Antibody variants against an ArsR family regulator

The target is an ArsR family transcriptional regulator, with this sequence: MEDKNESLKERILKEMTVDYSNALEKNFEIAKQMVQITKEGKINVLKKESLTVREQIQAYLIGKLYAKVAGLTDNEFVGNKEFEDELGLPGGSLRPQLKNLRDSNQISQKKSGNNVLHFMPLNLVERTLNDLKVKLK

The binder is an antibody Fv, which starts as: VH: QVQLVQSGAEVKKPGASVKVSCKASGYTLTYHHIHWVRQAPGQGLEWVGWIYPQFDFTFYAQKFRGRVTMTRDTSISTAYMELSRLRSDDTAVYYCARIGEGYHYEGFGYWGRGTLVTVSS VL: QAVLTQPPSVSGAPGQRVTISCTGSSSNIGDGRAVHWYQQLPGTAPKLLIYGNNNRASGVPDRFSGSKSGTSASLAITGLQAEDEADYYCQSYDSSLYARVFGGGTQLTVL

Here is the predicted structure of the unmutated complex.
């Protein structure tokens, strides 16, 4: 019979860990006001005229996460050309904002060969959506 | 290194069920869909469906709905595909697969070695 | 019947160029969805060869190339070698079926 005495490791696992796996479900109602997803898997950022380039990037990446959950895409990673094509923005507008978001830890990156891919980590979804919802009207 | 290790070959009679396992290593199972693809002898590849282990969400090709169930056990990093009411034309190699890495990677870069399921009367 | 149509077989001599076609429809390739190509050697699992229409997977020689136009895609192999003898499959996504779809496969013979 094991001792009831909890180790520091067990207490950390019980009391100091956070599980972000539910972030998308918890924040679904805010997210659906920011994005739509077509059956073809395209992400439409809603109310773009009210959003900065940074905010459009963040909303787009959140849309990719929801599209992945629905199986309309298998991955959440987005390269510069996809942003240009899908948001209708020139690379000169995008690249500085992508760098700023990465450097301030508001999005994450993954390298693949010579390419940098961007994604929204789950632990940033709620904060990002809360910041974006100020623009909902 | 990402690996998908599948369970061994099965021989079944018509009407039985089979459950094939796919153990993932080199990544966290909940981060990616696991797709199932089968190949009958001498035939092409046929997509069966996917499971997204994080939410236990599944989607099946119409041909298999009602007979296939995909599940997972995240504690042992394993996905499962169960096919019931087996027929002789279910004889095939069953693969699990995951997308690869990289830009525009929606192709299946990682495959299990396949599990032969033989259904004979 | 496969959703994407491929020729059942193609052949070429060593050193030659061959192409393998993949014909889809407006609900898959024509809907802007990417095409991927797999090589399958006898008795083995498929191996990703080309992804996202025209990108080579790691370790794939530059004599393999892919392209897409309209509702069709093509795999080209130049400098054909005996080791290229295999089955080749195209794959895309169909928005009407919400499903991954494969071509029927093409058996390449090197003469």
């Amino acid at each position: 019979m094991e001792d009831k005495n909890e180790s520091l490791k067990e207490r950390i696992l019980k009391e100091m860990t956070v599980d972000y796996s539910n972030a998308l479900e918890k924040n679904f109602e805010i997210a659906k006001q920011m994005v739509q997803i077509t059956k073809e898997g395209k992400i439409n950022v809603l109310k773009k005229e009210s959003l900065t380039v940074r905010e459009q990037i963040q909303a787009y990446l959140i849309g990719k996460l929801y599209a992945k959950v629905a199986g309309l895409t298998d991955n959440e990673f987005v390269g510069n050309k996809e942003f240009e094509d899908e948001l209708g923005l020139p690379g000169g507008s995008l690249r500085p904002q992508l760098k700023n978001l990465r450097d301030s830890n508001q999005i994450s990156q993954k390298k693949s060969g010579n390419n940098v891919l961007h994604f929204m980590p789950l632990n940033l979804v709620e904060r990002t959506l809360n910041d974006l919802k100020v623009k909902l009207k | 290194q990402v690996q998908l290790v599948q369970s061994g070959a099965e021989v079944k009679k018509p009407g039985a069920s089979v459950k094939v396992s796919c153990k993932a290593s080199g990544y966290t199972l909940t981060y990616h869909h696991i797709h199932w693809v089968r190949q009958a002898p001498g035939q092409g590849l046929e997509w069966v469906g996917w499971i997204y282990p994080q939410f236990d969400f599944t989607f099946y090709a119409q041909k298999f709905r009602g007979r296939v169930t995909m599940t997972r056990d995240t504690s042992i990093s394993t996905a499962y595909m169960e096919l019931s009411r087996l027929r002789s034309d279910d004889t095939a190699v069953y693969y699990c697969a995951r997308i690869g890495e990289g830009y525009h990677y929606e192709g299946f870069g990682y495959w299990g070695r396949g599990t032969l399921v033989t259904v004979s009367s | 019947q496969a959703v994407l149509t491929q020729p059942p077989s193609v052949s070429g001599a060593p050193g030659q160029r061959v192409t393998i076609s993949c014909t889809g429809s407006s609900s898959n390739i024509g809907d802007g969805r990417a095409v991927h190509w797999y090589q399958q050697l006898p008795g083995t699992a498929p191996k990703l060869l080309i992804y996202g229409n025209n990108n080579r997977a790691s370790g794939v020689p530059d004599r393999f190339s892919g392209s897409k136009s309209g509702t069709s895609a093509s795999l080209a192999i130049t400098g054909l070698q005996a080791e290229d003898e295999a089955d080749y499959y195209c794959q895309s996504y169909d928005s009407s079926l919400y499903a991954r779809v494969f071509g029927g496969g093409t058996q390449l013979t090197v003469l």

The site centres on the target's Lys68 to Asn75, where a helix runs into a loop, with Lys39 and Glu40 on another loop. Numbering is sequential along each chain; binder residues are marked heavy or light, and all others belong to the target. Every structure and outcome here is a computed prediction, not a measurement. The starting design is the first running best.

Is light Y93L favourable or unfavourable for binding?

Result: Strongly unfavourable, by prediction. Light Tyr93, in CDR-L3, only grazes Lys39, Gly71 and Leu72, yet the leucine mutant cannot be placed reliably on the target. Such slight contacts do not explain the loss; the ring may support the surrounding loops.

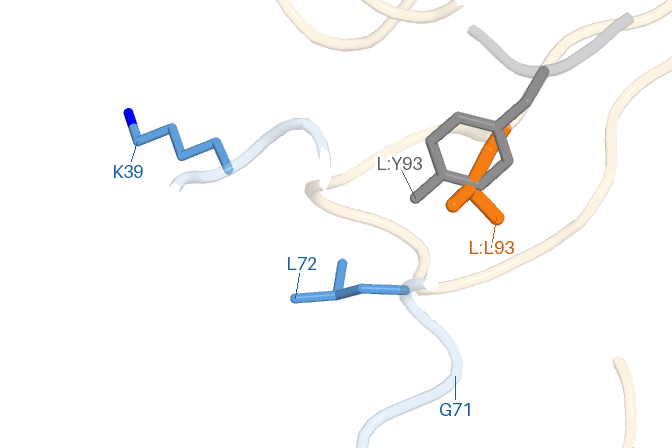
Light Y93L beside Lys39, Gly71 and Leu72, with the old side chain gray, the new one orange and target residues blue. In every panel, a dashed line is a polar contact in that particular model; the description keeps to bonds found in a majority of the models.

Is binding impaired by heavy H33N together with heavy I99V?

Result: Yes, predicted binding is severely impaired. Heavy His33, in CDR-H1, hydrogen-bonds to the Lys68 backbone and rests against Lys68 and Asp74, while heavy Ile99, in CDR-H3, lies against Asp74 and Asn75. The mutant has no dependable bound arrangement. Both changes shrink side chains around Asp74, but their effects cannot be separated.

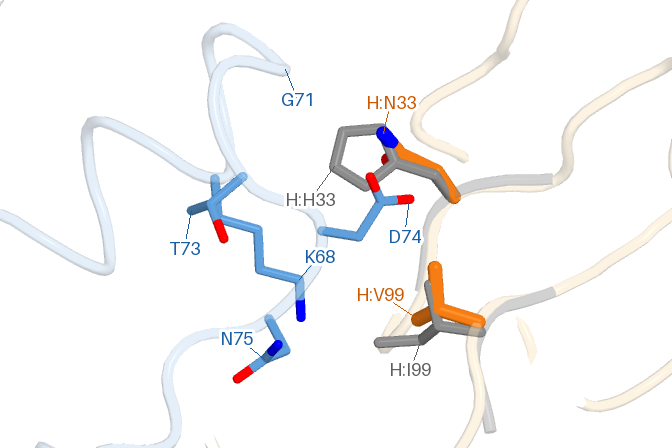
Heavy H33N and I99V overlaid on the earlier pose, near Lys68, Asp74 and Asn75.

If heavy Y103W and light S95D went into the binder, would the complex be more or less stable?

Result: Much less stable in the model. Heavy Tyr103 in CDR-H3 brushes Lys81 and Glu82, and light Ser95 in CDR-L3 brushes Lys39. The mutant's placement is uncertain, and the larger ring, the added negative charge or both could be responsible.

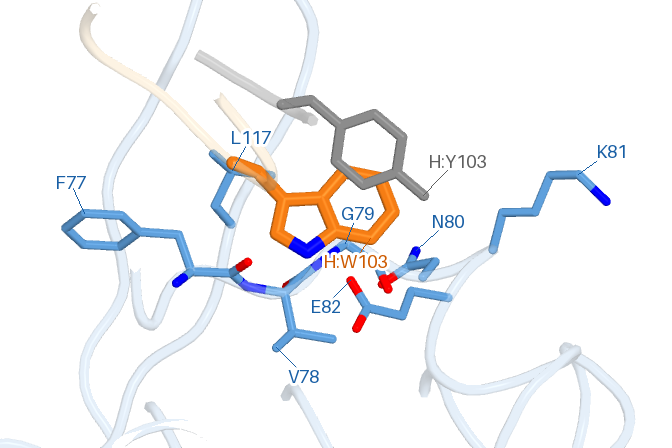
Heavy Y103W overlaid on the earlier pose, near Phe77, Lys81, Glu82 and Leu117.

True or false: heavy H35Y would cost the binder some of its binding?

Result: True, a large loss is predicted. Heavy His35, in CDR-H1, sits against Asp74 and hydrogen-bonds to it. With tyrosine, no convincing complex emerges. Tyrosine can also donate a hydrogen bond, but it is probably too long for this space.

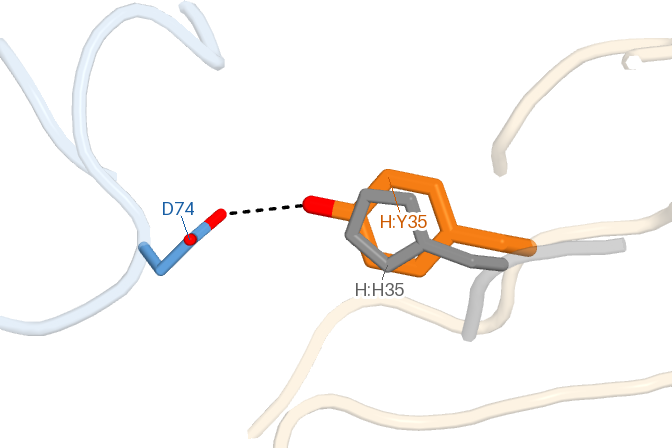
Heavy H35Y beside Asp74.

Is heavy H33Y combined with light R100D favourable or unfavourable for binding?

Result: The pair is predicted to be highly unfavourable. Light Arg100, in CDR-L3, forms a salt bridge with Asp74, which aspartate would be expected to repel. Tyrosine meanwhile puts a larger ring where heavy His33 bonds to the Lys68 backbone. The mutant's contacts cannot be trusted, and neither change can be blamed alone.

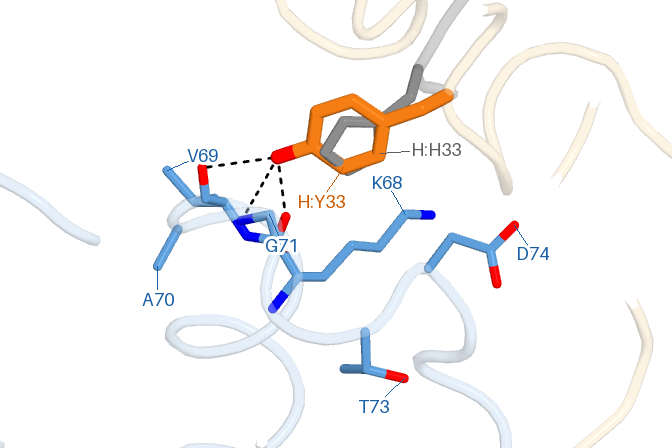
Heavy H33Y with Lys68, Gly71, Thr73 and Asp74.

Is binding impaired by heavy H33F alone?

Result: Yes, modelled binding is impaired. Phenylalanine still lies against Lys68 and Asp74 and also meets Gly71, but the hydrogen bond to the Lys68 backbone is gone. This suggests that a ring does part of the job and histidine's polar nitrogens do the rest.

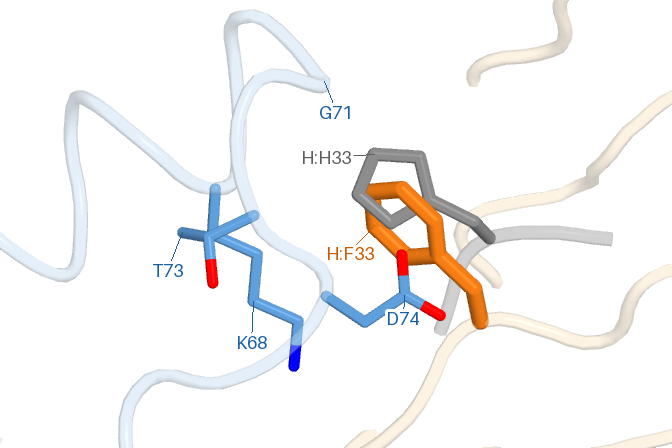
Heavy H33F among Lys68, Gly71, Thr73 and Asp74.

With heavy Y52R and heavy I99H, would the complex be more or less stable?

Result: Far less stable, as computed. Heavy Tyr52, in CDR-H2, leans on Lys68 and Val69, and heavy Ile99 on Asp74 and Asn75. The mutant has no well-defined position on the target. Arginine may repel Lys68, and histidine may fit poorly in isoleucine's place, but neither idea is tested separately.

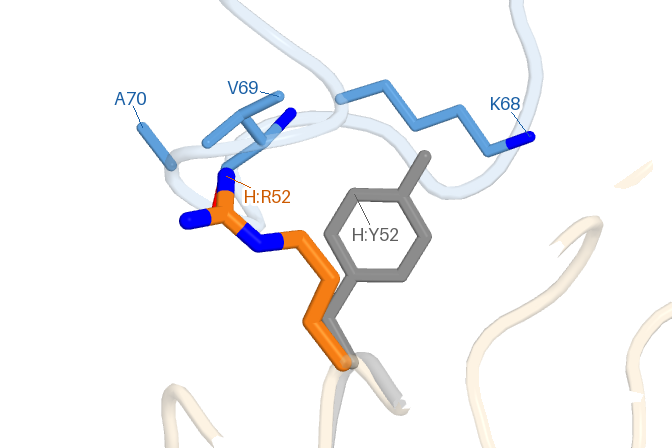
Heavy Y52R overlaid on the earlier pose, beside Lys68, Val69 and Ala70.

True or false: heavy I99S would cost some binding?

Result: True, binding is predicted to fall. Serine is much smaller and more polar than the isoleucine that meets Asp74 and Asn75, and the mutant's contacts are uncertain. Nonpolar bulk probably helps seat this target loop.

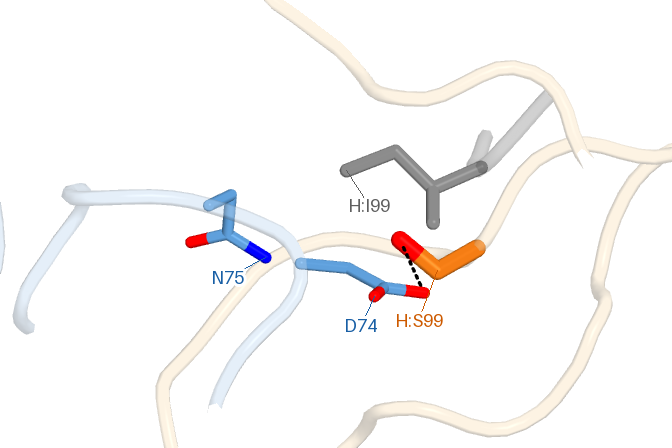
Heavy I99S beside Asp74 and Asn75.

Is heavy F57I favourable or unfavourable for binding?

Result: Favourable in the prediction, and this mutant becomes the running best. Heavy Phe57, in CDR-H2, presses on Val69, whereas isoleucine only skims it. Elsewhere, heavy Glu106 in CDR-H3 gains contact with Asp74. The smaller side chain may let the antibody settle better against the central loop.

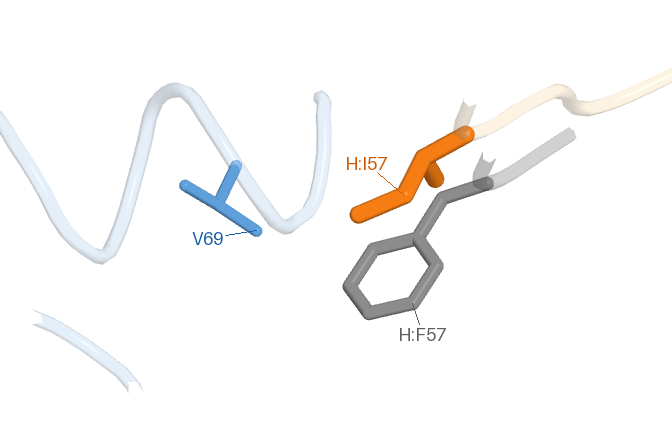
Heavy F57I next to Val69.

Is binding impaired by light Y98I?

Result: Yes, it is predicted to be weaker than in the running best. Light Tyr98, in CDR-L3, rests on Lys39 and Leu72, while isoleucine keeps no consistent contact with the target. Heavy Glu106 also stops packing against Asp74. The long aromatic side chain seems necessary to span the gap, and tyrosine stays.

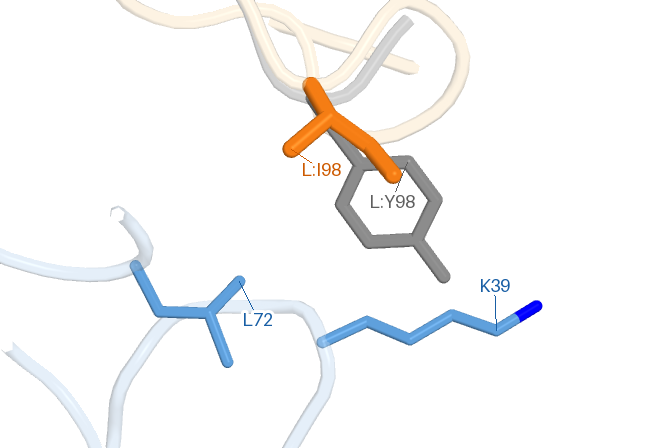
Light Y98I with Lys39 and Leu72.

If heavy Y31D went into the binder, would the complex be more or less stable?

Result: More stable in the model, so the change joins heavy F57I in the running best. This CDR-H1 position hydrogen-bonds to Lys68 through its own backbone both before and after, so the contacts do not explain the gain. A negative charge may simply suit the neighbourhood of that lysine.

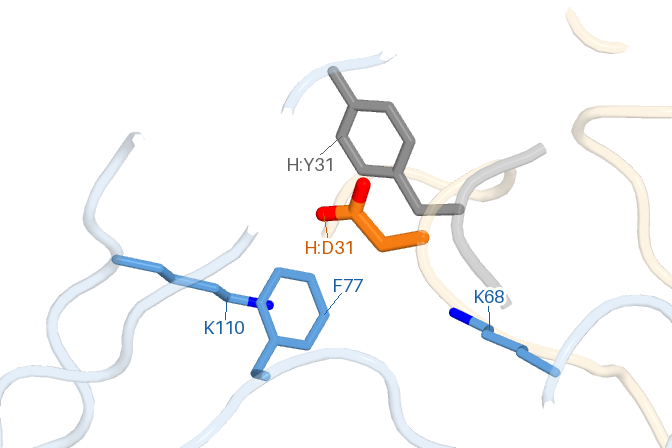
Heavy Y31D with Lys68, Phe77 and Lys110.

True or false: heavy H33T would cost the binder some of its binding?

Result: True, and the predicted loss is large. In the running best, heavy His33 touches Lys68 and Asp74 and hydrogen-bonds to both. Threonine leaves no reliable binding arrangement. It probably lacks the reach for those bonds, and it also lacks the ring that phenylalanine retains.

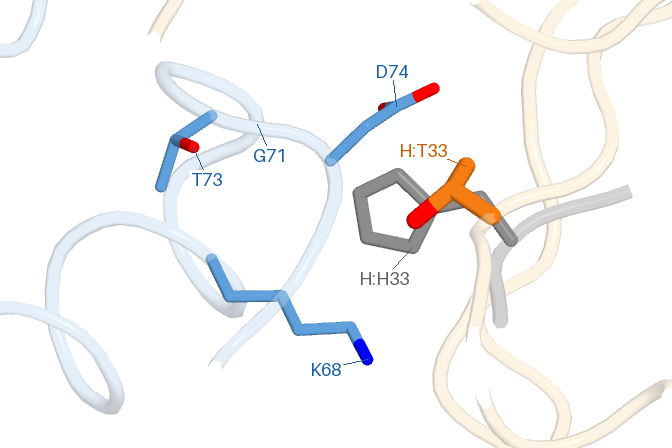
Heavy H33T among Lys68, Gly71, Thr73 and Asp74.

Is heavy Y52N favourable or unfavourable for binding?

Result: Very unfavourable, as modelled. Asparagine hardly reaches Lys68 and Val69, where tyrosine packs. Heavy Thr30, heavy His32 and heavy His33 gain contacts with Lys68, Asn75 and Asp74 respectively, but heavy Glu106 loses its hold on Thr73 and its hydrogen bond to the Asp74 backbone. The antibody appears to shift towards CDR-H1 at the expense of CDR-H3.

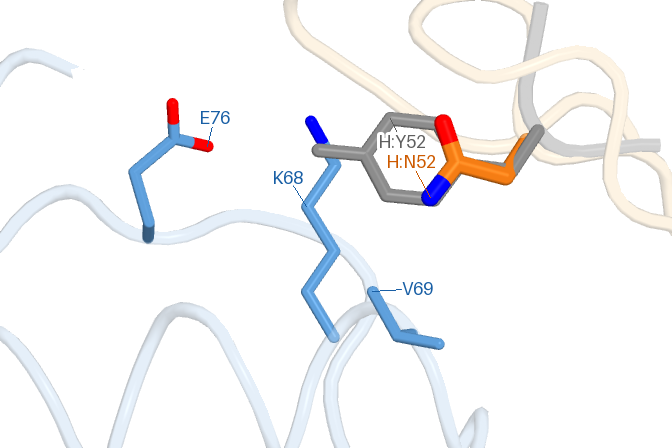
Heavy Y52N with Lys68, Val69 and Glu76.

Is binding impaired by heavy Y52H?

Result: Yes, computed binding is greatly impaired. Histidine keeps the packing against Lys68 and Val69, yet the same CDR-H1 contacts appear and the same heavy Glu106 contacts vanish as with asparagine. Touching those two residues is apparently not enough; tyrosine's larger ring may set the angle at which the antibody sits.

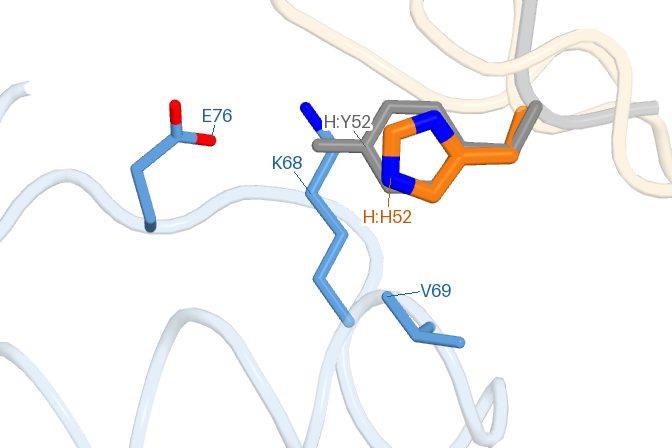
Heavy Y52H with Lys68, Val69 and Glu76.

With heavy F108I and light D31N, would the complex be more or less stable?

Result: More stable by prediction, and both changes enter the running best. Heavy Phe108, in CDR-H3, makes only glancing contact with Asp74, and isoleucine makes none that persists. Light Asp31, in CDR-L1, holds a negative charge against Glu40; asparagine keeps the contact without the charge. Light Ser95 now packs against Glu40, while light Arg33 ceases to. Relief of repulsion is a plausible reason, though neither change is tested alone.

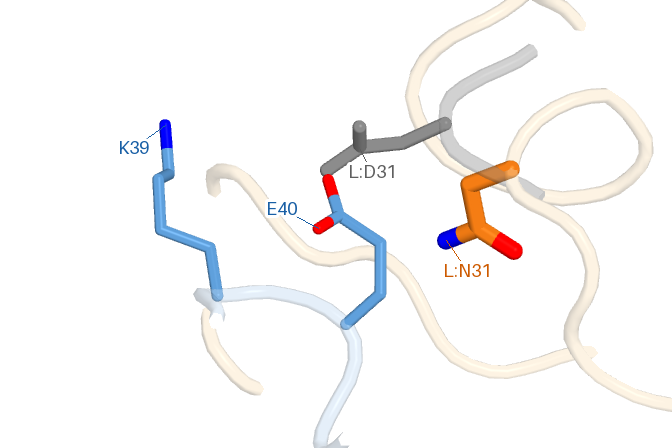
Light D31N beside Lys39 and Glu40.

The best design overall carries heavy Y31D, F57I and F108I with light D31N. It is predicted to bind far better than the start, with a confidently modelled interface. Its sequence is: VH: QVQLVQSGAEVKKPGASVKVSCKASGYTLTDHHIHWVRQAPGQGLEWVGWIYPQFDITFYAQKFRGRVTMTRDTSISTAYMELSRLRSDDTAVYYCARIGEGYHYEGIGYWGRGTLVTVSS VL: QAVLTQPPSVSGAPGQRVTISCTGSSSNIGNGRAVHWYQQLPGTAPKLLIYGNNNRASGVPDRFSGSKSGTSASLAITGLQAEDEADYYCQSYDSSLYARVFGGGTQLTVL

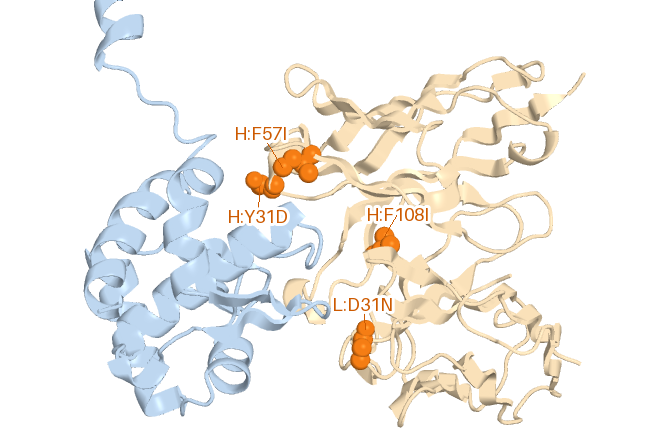
The whole final complex, with the target pale blue, the binder pale orange and side chains that differ from the start as orange spheres.

The predictions favour a binder that surrounds Asp74 with hydrogen bonds from histidines at heavy 33 and 35, a salt bridge from light Arg100 and nonpolar bulk from heavy Ile99. Heavy His33 also holds the Lys68 backbone, and heavy Glu106 bonds to Thr73 and the Asp74 backbone. Around this core, tyrosine is preferred at heavy 52, against Lys68 and Val69, at light 98, against Lys39 and Leu72, and at light 93, despite its slight contact.

At the edges, the predictions favour isoleucine at heavy 57, aspartate at heavy 31 and, as a pair, isoleucine at heavy 108 with neutral asparagine at light 31. They argue against replacing either histidine, shrinking those tyrosines or heavy Ile99 and, more tentatively, adding negative charge beside Asp74 or Glu40.